Target, an ABC transporter permease: MITGFLLYGMLGWIMEILWTGLHSLLKKDYSLMGQTSLWMFPIYGTAVFLEPLFLFLADVPPVVRGGIYMICIYMAEYASGWGLQRVAGVCPWDYSESKYHVNGLIRLDYAPVWFTVGLFFESIFYHFLY

Starting antibody Fv: VH: EVQLVQSGAEVKKPGASVKVSCKASGYTFTDYKMHWVRQAPGQGLEWIGYINPRLGTITYRRKFQGRVTMTADTSTSTVYMELSSLRSEDTAVYYCARADYGTYYFDYWGQGTLVTVSS VL: DVQVTQSPSSLSASVGDRVTITCRSSQSADDGYGNDDLSWYLHKPGKAPQLLIYEASKRASGVPDRFSGSGSGTDFTLTISSLQPEDFATYYCQQHDFYQSTFGQGTKVEIK

A model of the two together, with the target as the first chain:
Amino acid sequence: MITGFLLYGMLGWIMEILWTGLHSLLKKDYSLMGQTSLWMFPIYGTAVFLEPLFLFLADVPPVVRGGIYMICIYMAEYASGWGLQRVAGVCPWDYSESKYHVNGLIRLDYAPVWFTVGLFFESIFYHFLY
Amino acid sequence: EVQLVQSGAEVKKPGASVKVSCKASGYTFTDYKMHWVRQAPGQGLEWIGYINPRLGTITYRRKFQGRVTMTADTSTSTVYMELSSLRSEDTAVYYCARADYGTYYFDYWGQGTLVTVSS
Amino acid sequence: DVQVTQSPSSLSASVGDRVTITCRSSQSADDGYGNDDLSWYLHKPGKAPQLLIYEASKRASGVPDRFSGSGSGTDFTLTISSLQPEDFATYYCQQHDFYQSTFGQGTKVEIK
Repeated sequence: MITGFLLYGMLGWIMEILWTGLHSLLKKDYSLMGQTSLWMFPIYGTAVFLEPLFLFLADVPPVVRGGIYMICIYMAEYASGWGLQRVAGVCPWDYSESKYHVNGLIRLDYAPVWFTVGLFFESIFYHFLY
Repeated sequence: EVQLVQSGAEVKKPGASVKVSCKASGYTFTDYKMHWVRQAPGQGLEWIGYINPRLGTITYRRKFQGRVTMTADTSTSTVYMELSSLRSEDTAVYYCARADYGTYYFDYWGQGTLVTVSS
Repeated sequence: DVQVTQSPSSLSASVGDRVTITCRSSQSADDGYGNDDLSWYLHKPGKAPQLLIYEASKRASGVPDRFSGSGSGTDFTLTISSLQPEDFATYYCQQHDFYQSTFGQGTKVEIK
């Protein structure tokens, strides 16, 4: 459990840095500064709680598994952003510039991204944690 | 009716700070971002930044990074903008203006607050 | 940084004249969803700016039909078909990019 929490947290930070660095490139800011929040480590680390679901859905086709993981990730993203705003007074992300946002907390056009992340974390689980 | 009511004019000395308030009414405060725009005498409009009151997130124009702080109080539907290390070129009328999520135009504006920086 | 340039910087006109103001941006105003994120404002001294046109061509509520916006990508035009006495003001275009909004330098419309 603790090893998984740490691994998913570290992977989350790496993915956030790469994603925001690509966004910097699209803005023509060639310093390519990647950014993440310290809050993102424990948020991604909670993916360890998907591990029972990885095992439960092992015989389900990948399209269905990926969809279920995507829904779980959206729920966790919404809840953690909402909770951080209440506790810390600020949410570390803000999707309100997107046309597909829900209260600025989630972005529906990221569905393929979260689908892929869910299956990626499943693969990490089976290859390195199981 | 949507209204944005700003605090009164201020006179400050160089090096001081000023905090301008913008009280919103007539709409759901957390459904809109609040932007700040200023106009120095004889100059055009200059965008300063915005705050998202729902999420507490902020974006400042690079020029103002480090000198500007925006906050929101959802219980009073009020946004504050504080500008520190004031200089004479910061003399301007400061406006708050709202924008809907996913849009980038300002449909309602405050009446403006004159900030004068003089020794 | 996005550069937004208006032309002309000022003009003199008479009531009833057709007035055309242009706005050119260093980057496309396309938002990726088929809209151009360019708006036009009217500003009189001592008053708050007033939104005239949003998304390049849509009139804001309560704005008279004589105001129209056109253009796409990097080049945009505000047209006042028949100038009225209340239209003598400074006009600004505004564009948003990924991180910031940028106003043009303004176009002052004066009575001849």

The site was mostly a target loop running from Cys91 to Leu105, with His23 and Lys27 on a nearby helix. The heavy CDRs lay along the loop, while the light chain reached target Lys99, Tyr100 and the helix. Antibody residues are labelled heavy or light and numbered sequentially along each chain. All structures and outcomes here were computed predictions, and none was measured in a lab.

The first mutant had valine in place of heavy Arg54, a CDR-H2 residue that rested against target Asn103. Predicted affinity was far lower. No reliable pose emerged, so it is only a guess that valine was too short to preserve that contact.

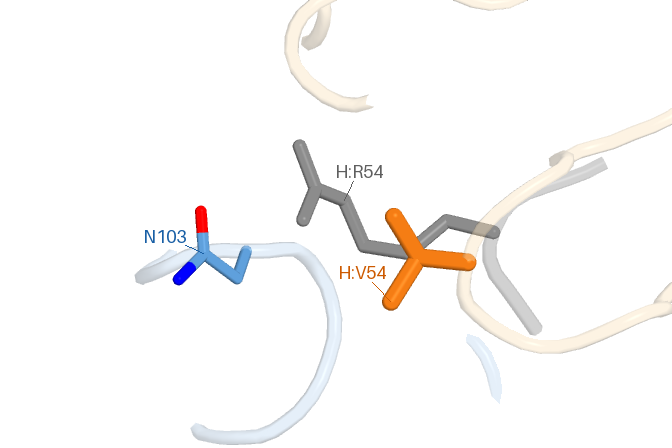
Valine in place of heavy Arg54 near target Asn103, with the old side chain gray, the new one orange and the target blue. In every panel, a dashed line is a polar contact in that particular model; the discussion ignores those that don't recur across predictions.

Next came aspartate in place of heavy Thr57, which touched and hydrogen-bonded to target Asp94 from CDR-H2. The calculation strongly disfavored it and could not place the antibody with confidence. Plausibly, a carboxylate repelled Asp94 where the hydroxyl had donated a hydrogen bond.

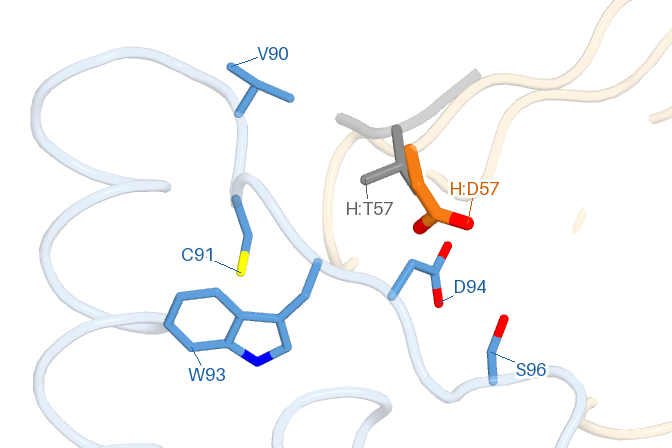
Aspartate in place of heavy Thr57, with target Cys91, Trp93, Asp94 and Ser96.

Threonine was then put in place of heavy Tyr104 in CDR-H3, which lay against target Glu97 and hydrogen-bonded to its backbone. The predicted effect was positive, and this became the best design so far. Threonine only grazed Glu97, but the glutamate gained a salt bridge with heavy Lys33 and a hydrogen bond with light His96. Removing the ring may have let these polar partners reach it. Heavy Tyr101 also picked up target Asn103.

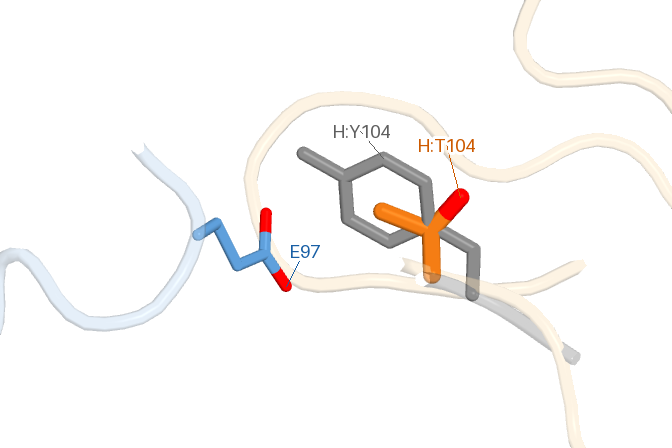
Threonine in place of heavy Tyr104, beside target Glu97.

On that background, histidine went in place of heavy Tyr101, whose ring contacted target Ser96, His101 and Asn103. The modelled interaction got weaker, so tyrosine stayed. Histidine still met Ser96 and His101 but missed Asn103, and the backbone of heavy Gly102 lost a hydrogen bond to target Lys99. The larger ring probably covered this stretch more fully.

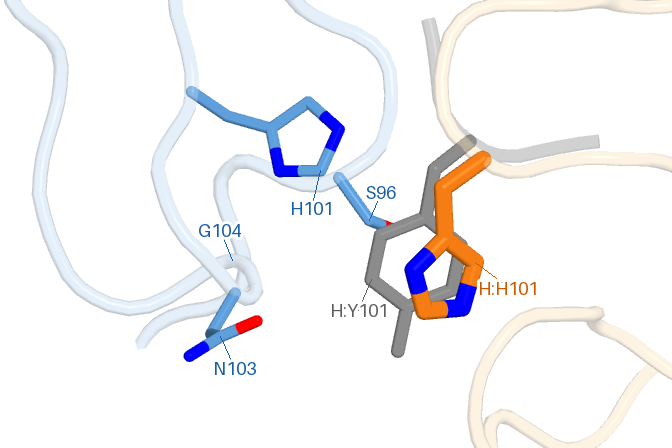
Histidine in place of heavy Tyr101, with target Ser96, His101, Asn103 and Gly104.

A double mutant put lysine in place of both heavy Asn52, which hydrogen-bonded to target Asp94, and light His96, which touched and hydrogen-bonded to target Glu97. The predicted effect was strongly negative, with no trustworthy pose to inspect. Although the charges looked complementary, lysine may have been too long for these close polar contacts. Neither change could be blamed separately.

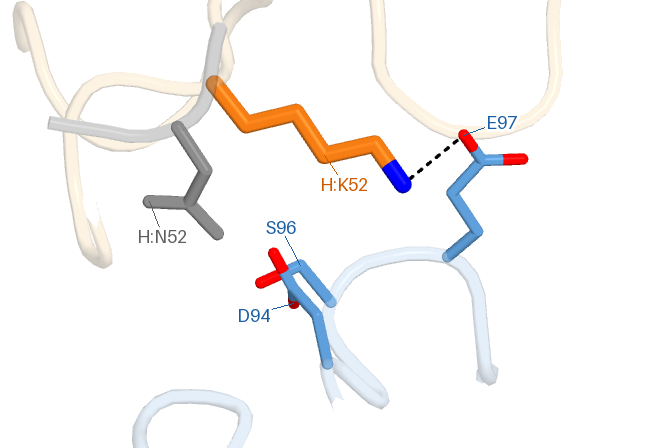
Lysine in place of heavy Asn52, with target Asp94, Ser96 and Glu97.

Another pair was arginine in place of heavy Lys33 in CDR-H1 and aspartate in place of light Phe98 in CDR-L3. The lysine had hydrogen-bonded to target Ser96 and paired with Glu97, while the phenylalanine leaned on target His23. Predicted affinity was higher, and both changes were carried forward. Arginine gave up the salt bridge but bonded to the backbone and side chain of Ser96, and the aspartate formed a salt bridge with target Lys27. Heavy Asn52 also gained a bond to Ser96. The benefit could have come from arginine's several donors, the new charge pair, or both.

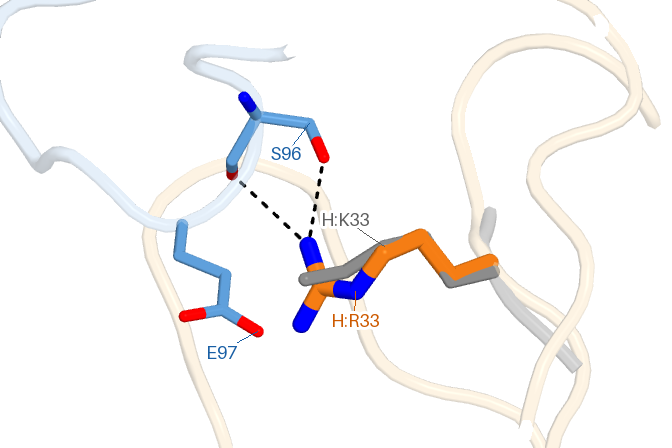
Arginine in place of heavy Lys33, with target Ser96 and Glu97.

Leucine was tried in place of heavy Thr57, still a hydrogen-bond partner of target Asp94. The modelled interaction became much weaker. Leucine touched target Gln85, Cys91, Asp94, Gly104 and Leu105, yet it could not hydrogen-bond to the aspartate, and heavy Leu55 lost its backbone pairing with Cys91. Together with the aspartate mutant, this suggested that the position suited a small, neutral donor, and that broader packing was no substitute.

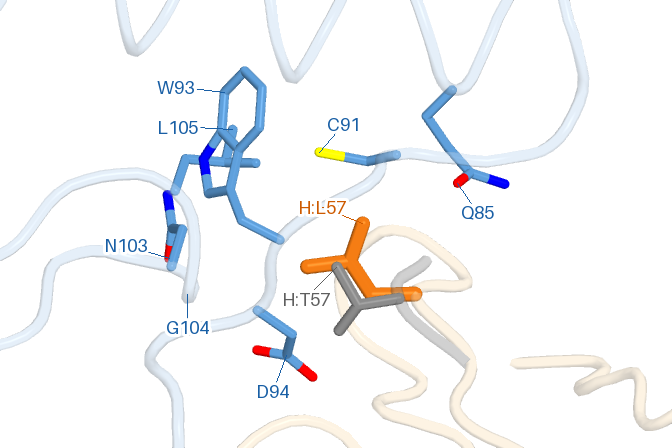
Leucine in place of heavy Thr57, with target Gln85, Cys91, Asp94, Gly104 and Leu105.

The next mutant carried tyrosine in place of light Ser101, a CDR-L3 residue with no consistent target contact. It was favored by the calculation and became the best design so far. Tyrosine lay against target Glu97 and hydrogen-bonded to it, with no contacts lost elsewhere. It apparently carried a hydroxyl across a gap that serine could not span.

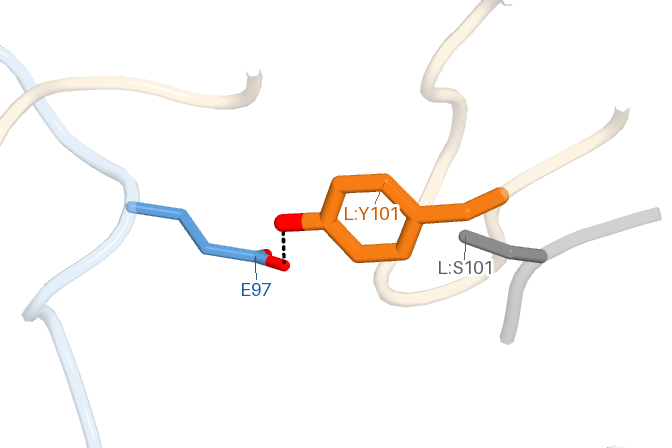
Tyrosine in place of light Ser101, beside target Glu97.

In CDR-H2, glutamine in place of heavy Asn52 was combined with valine in place of heavy Gly56. The asparagine had hydrogen-bonded to target Asp94 and Ser96, and the glycine just brushed target Gly89 and Val90. Predicted affinity dropped sharply. Glutamine touched Asp94 without those bonds, valine made only glancing contacts, and heavy Arg33 lost its bond to the Ser96 backbone. As with lysine, extra length at heavy position 52 may have upset the polar network, though valine could also have strained the loop.

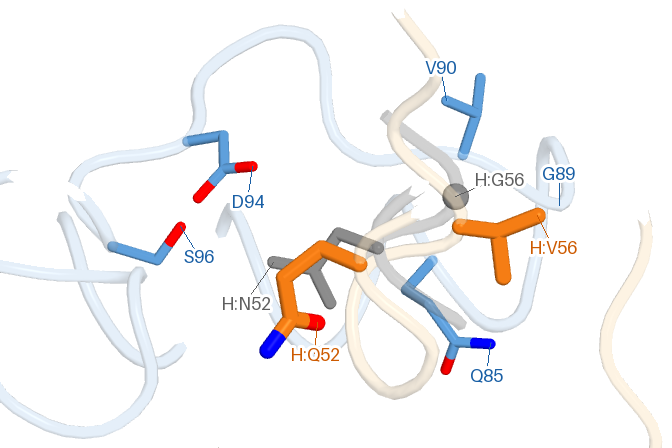
Glutamine in place of heavy Asn52 and valine in place of heavy Gly56, with target Gly89, Val90, Asp94 and Ser96.

Then leucine went in place of heavy Arg33, which bonded to the backbone and side chain of target Ser96. This was heavily disfavored by the calculation. Leucine scarcely reached Ser96, and light Tyr99 lost its hydrogen bond to the backbone of target Asp94. A shorter side chain with no donors presumably could not hold the loop as arginine had.

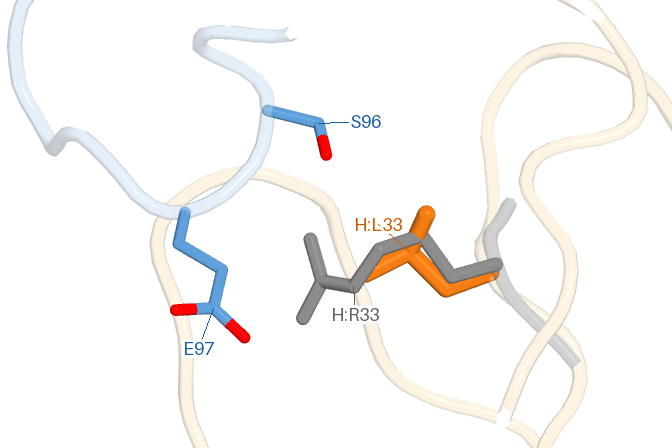
Leucine in place of heavy Arg33, with target Ser96 and Glu97.

Histidine in place of heavy Tyr101 was next paired with tryptophan in place of heavy Gly102. The tyrosine had covered target Ser96, His101 and Asn103, and the glycine made a main-chain hydrogen bond with the Ser96 backbone. The predicted effect was large and negative, and no dependable pose was found. Histidine alone had been less damaging in an earlier background, so tryptophan may have added crowding where the backbones met.

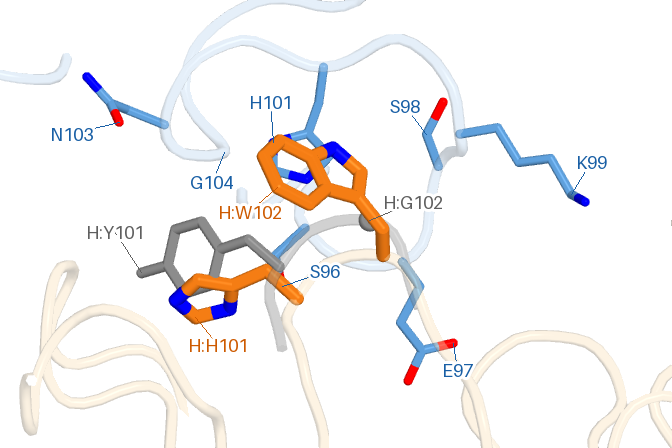
Histidine in place of heavy Tyr101 and tryptophan in place of heavy Gly102, with target Ser96, Lys99, His101 and Asn103.

Serine was put in place of light Tyr99 in CDR-L3, which bonded to the backbone of target Asp94 and rested on Glu97. Predicted affinity was essentially unchanged, and the tyrosine was kept. Serine hydrogen-bonded to Glu97, while light His96 lost its hold on that residue. The gain and losses seem to have roughly cancelled.

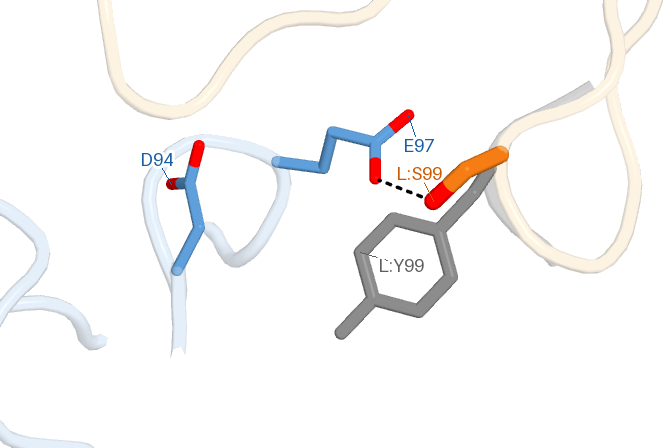
Serine in place of light Tyr99, with target Asp94 and Glu97.

Tyrosine was also tried in place of heavy Arg33, the hydrogen-bond partner of target Ser96. The result was a far weaker modelled interaction. The ring lay against target Ser96 and Glu97 and bonded to the Glu97 backbone, but arginine's bonds to Ser96 were gone, and heavy Tyr101 and Thr104 lost packing. Leucine had forfeited the same bonds, which suggested that they mattered more than filling the space.

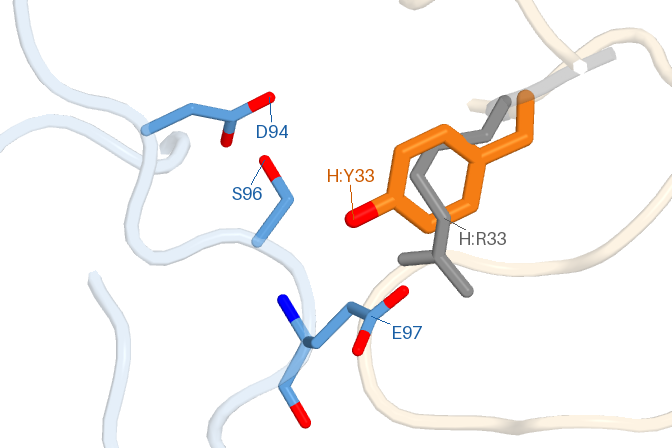
Tyrosine in place of heavy Arg33, with target Asp94, Ser96 and Glu97.

Aspartate went in place of heavy Gly102, whose backbone paired with that of target Ser96. Predicted affinity was much lower. The backbone bond survived and the aspartate touched target Lys99 without forming a salt bridge, while heavy Asn52 lost its bond to Ser96 and heavy Thr104 came off target Glu97. A side chain here may have nudged its neighbors out of position, consistent with the tryptophan mutant, though the contacts did not fully explain so large a drop.

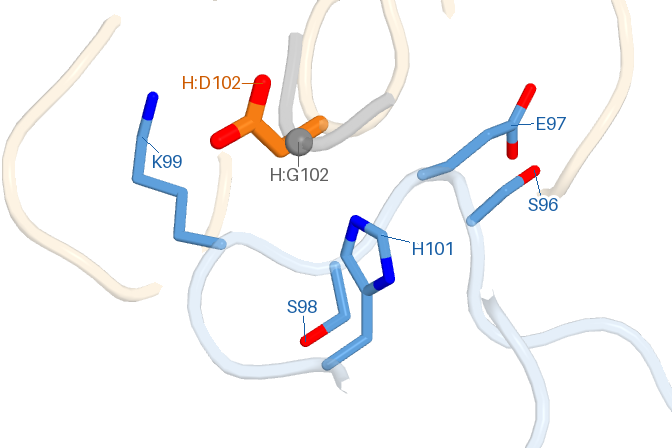
Aspartate in place of heavy Gly102, with target Ser96, Glu97, Ser98, Lys99 and His101.

The best design overall had arginine in place of heavy Lys33, threonine in place of heavy Tyr104, aspartate in place of light Phe98 and tyrosine in place of light Ser101. Its predicted affinity was far higher than that of the start, and its interface was modelled with confidence.

Its sequence: VH: EVQLVQSGAEVKKPGASVKVSCKASGYTFTDYRMHWVRQAPGQGLEWIGYINPRLGTITYRRKFQGRVTMTADTSTSTVYMELSSLRSEDTAVYYCARADYGTTYFDYWGQGTLVTVSS VL: DVQVTQSPSSLSASVGDRVTITCRSSQSADDGYGNDDLSWYLHKPGKAPQLLIYEASKRASGVPDRFSGSGSGTDFTLTISSLQPEDFATYYCQQHDDYQYTFGQGTKVEIK

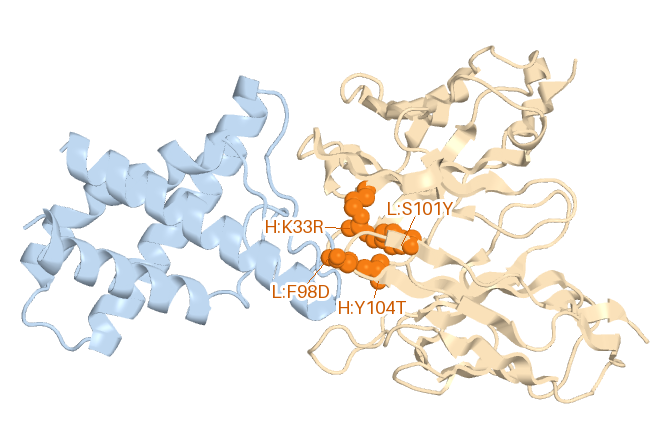
The whole final complex, with the target pale blue, the antibody pale orange and the side chains that differ from the start as orange spheres.

Overall, the predictions favored well-placed hydrogen bonds to target Asp94, Ser96 and Glu97. On the heavy chain, that meant arginine at 33, short neutral polar side chains at 52 and 57, and glycine at 102. Around them, heavy Leu55 paired with the backbone of target Cys91, and the large heavy Arg54 and Tyr101 covered target Asn103. Target Glu97 was best served by a small residue at heavy 104 and a tyrosine reaching in from light 101, alongside light His96.

At the edge, the favored design set acidic light residues against basic or polar target residues. In the final model, light Glu55 paired with target Lys99 and light Asp97 with target Lys27, while light Asp98 hydrogen-bonded to target His23. Light position 99 accepted either tyrosine or serine.

The predictions argued against an acid facing target Asp94, hydrophobic or aromatic replacements for the donors at heavy 33 and 57, and smaller residues at heavy 54 or 101. They also disfavored a side chain at heavy 102 and, judging only from double mutants, a longer one at heavy 52.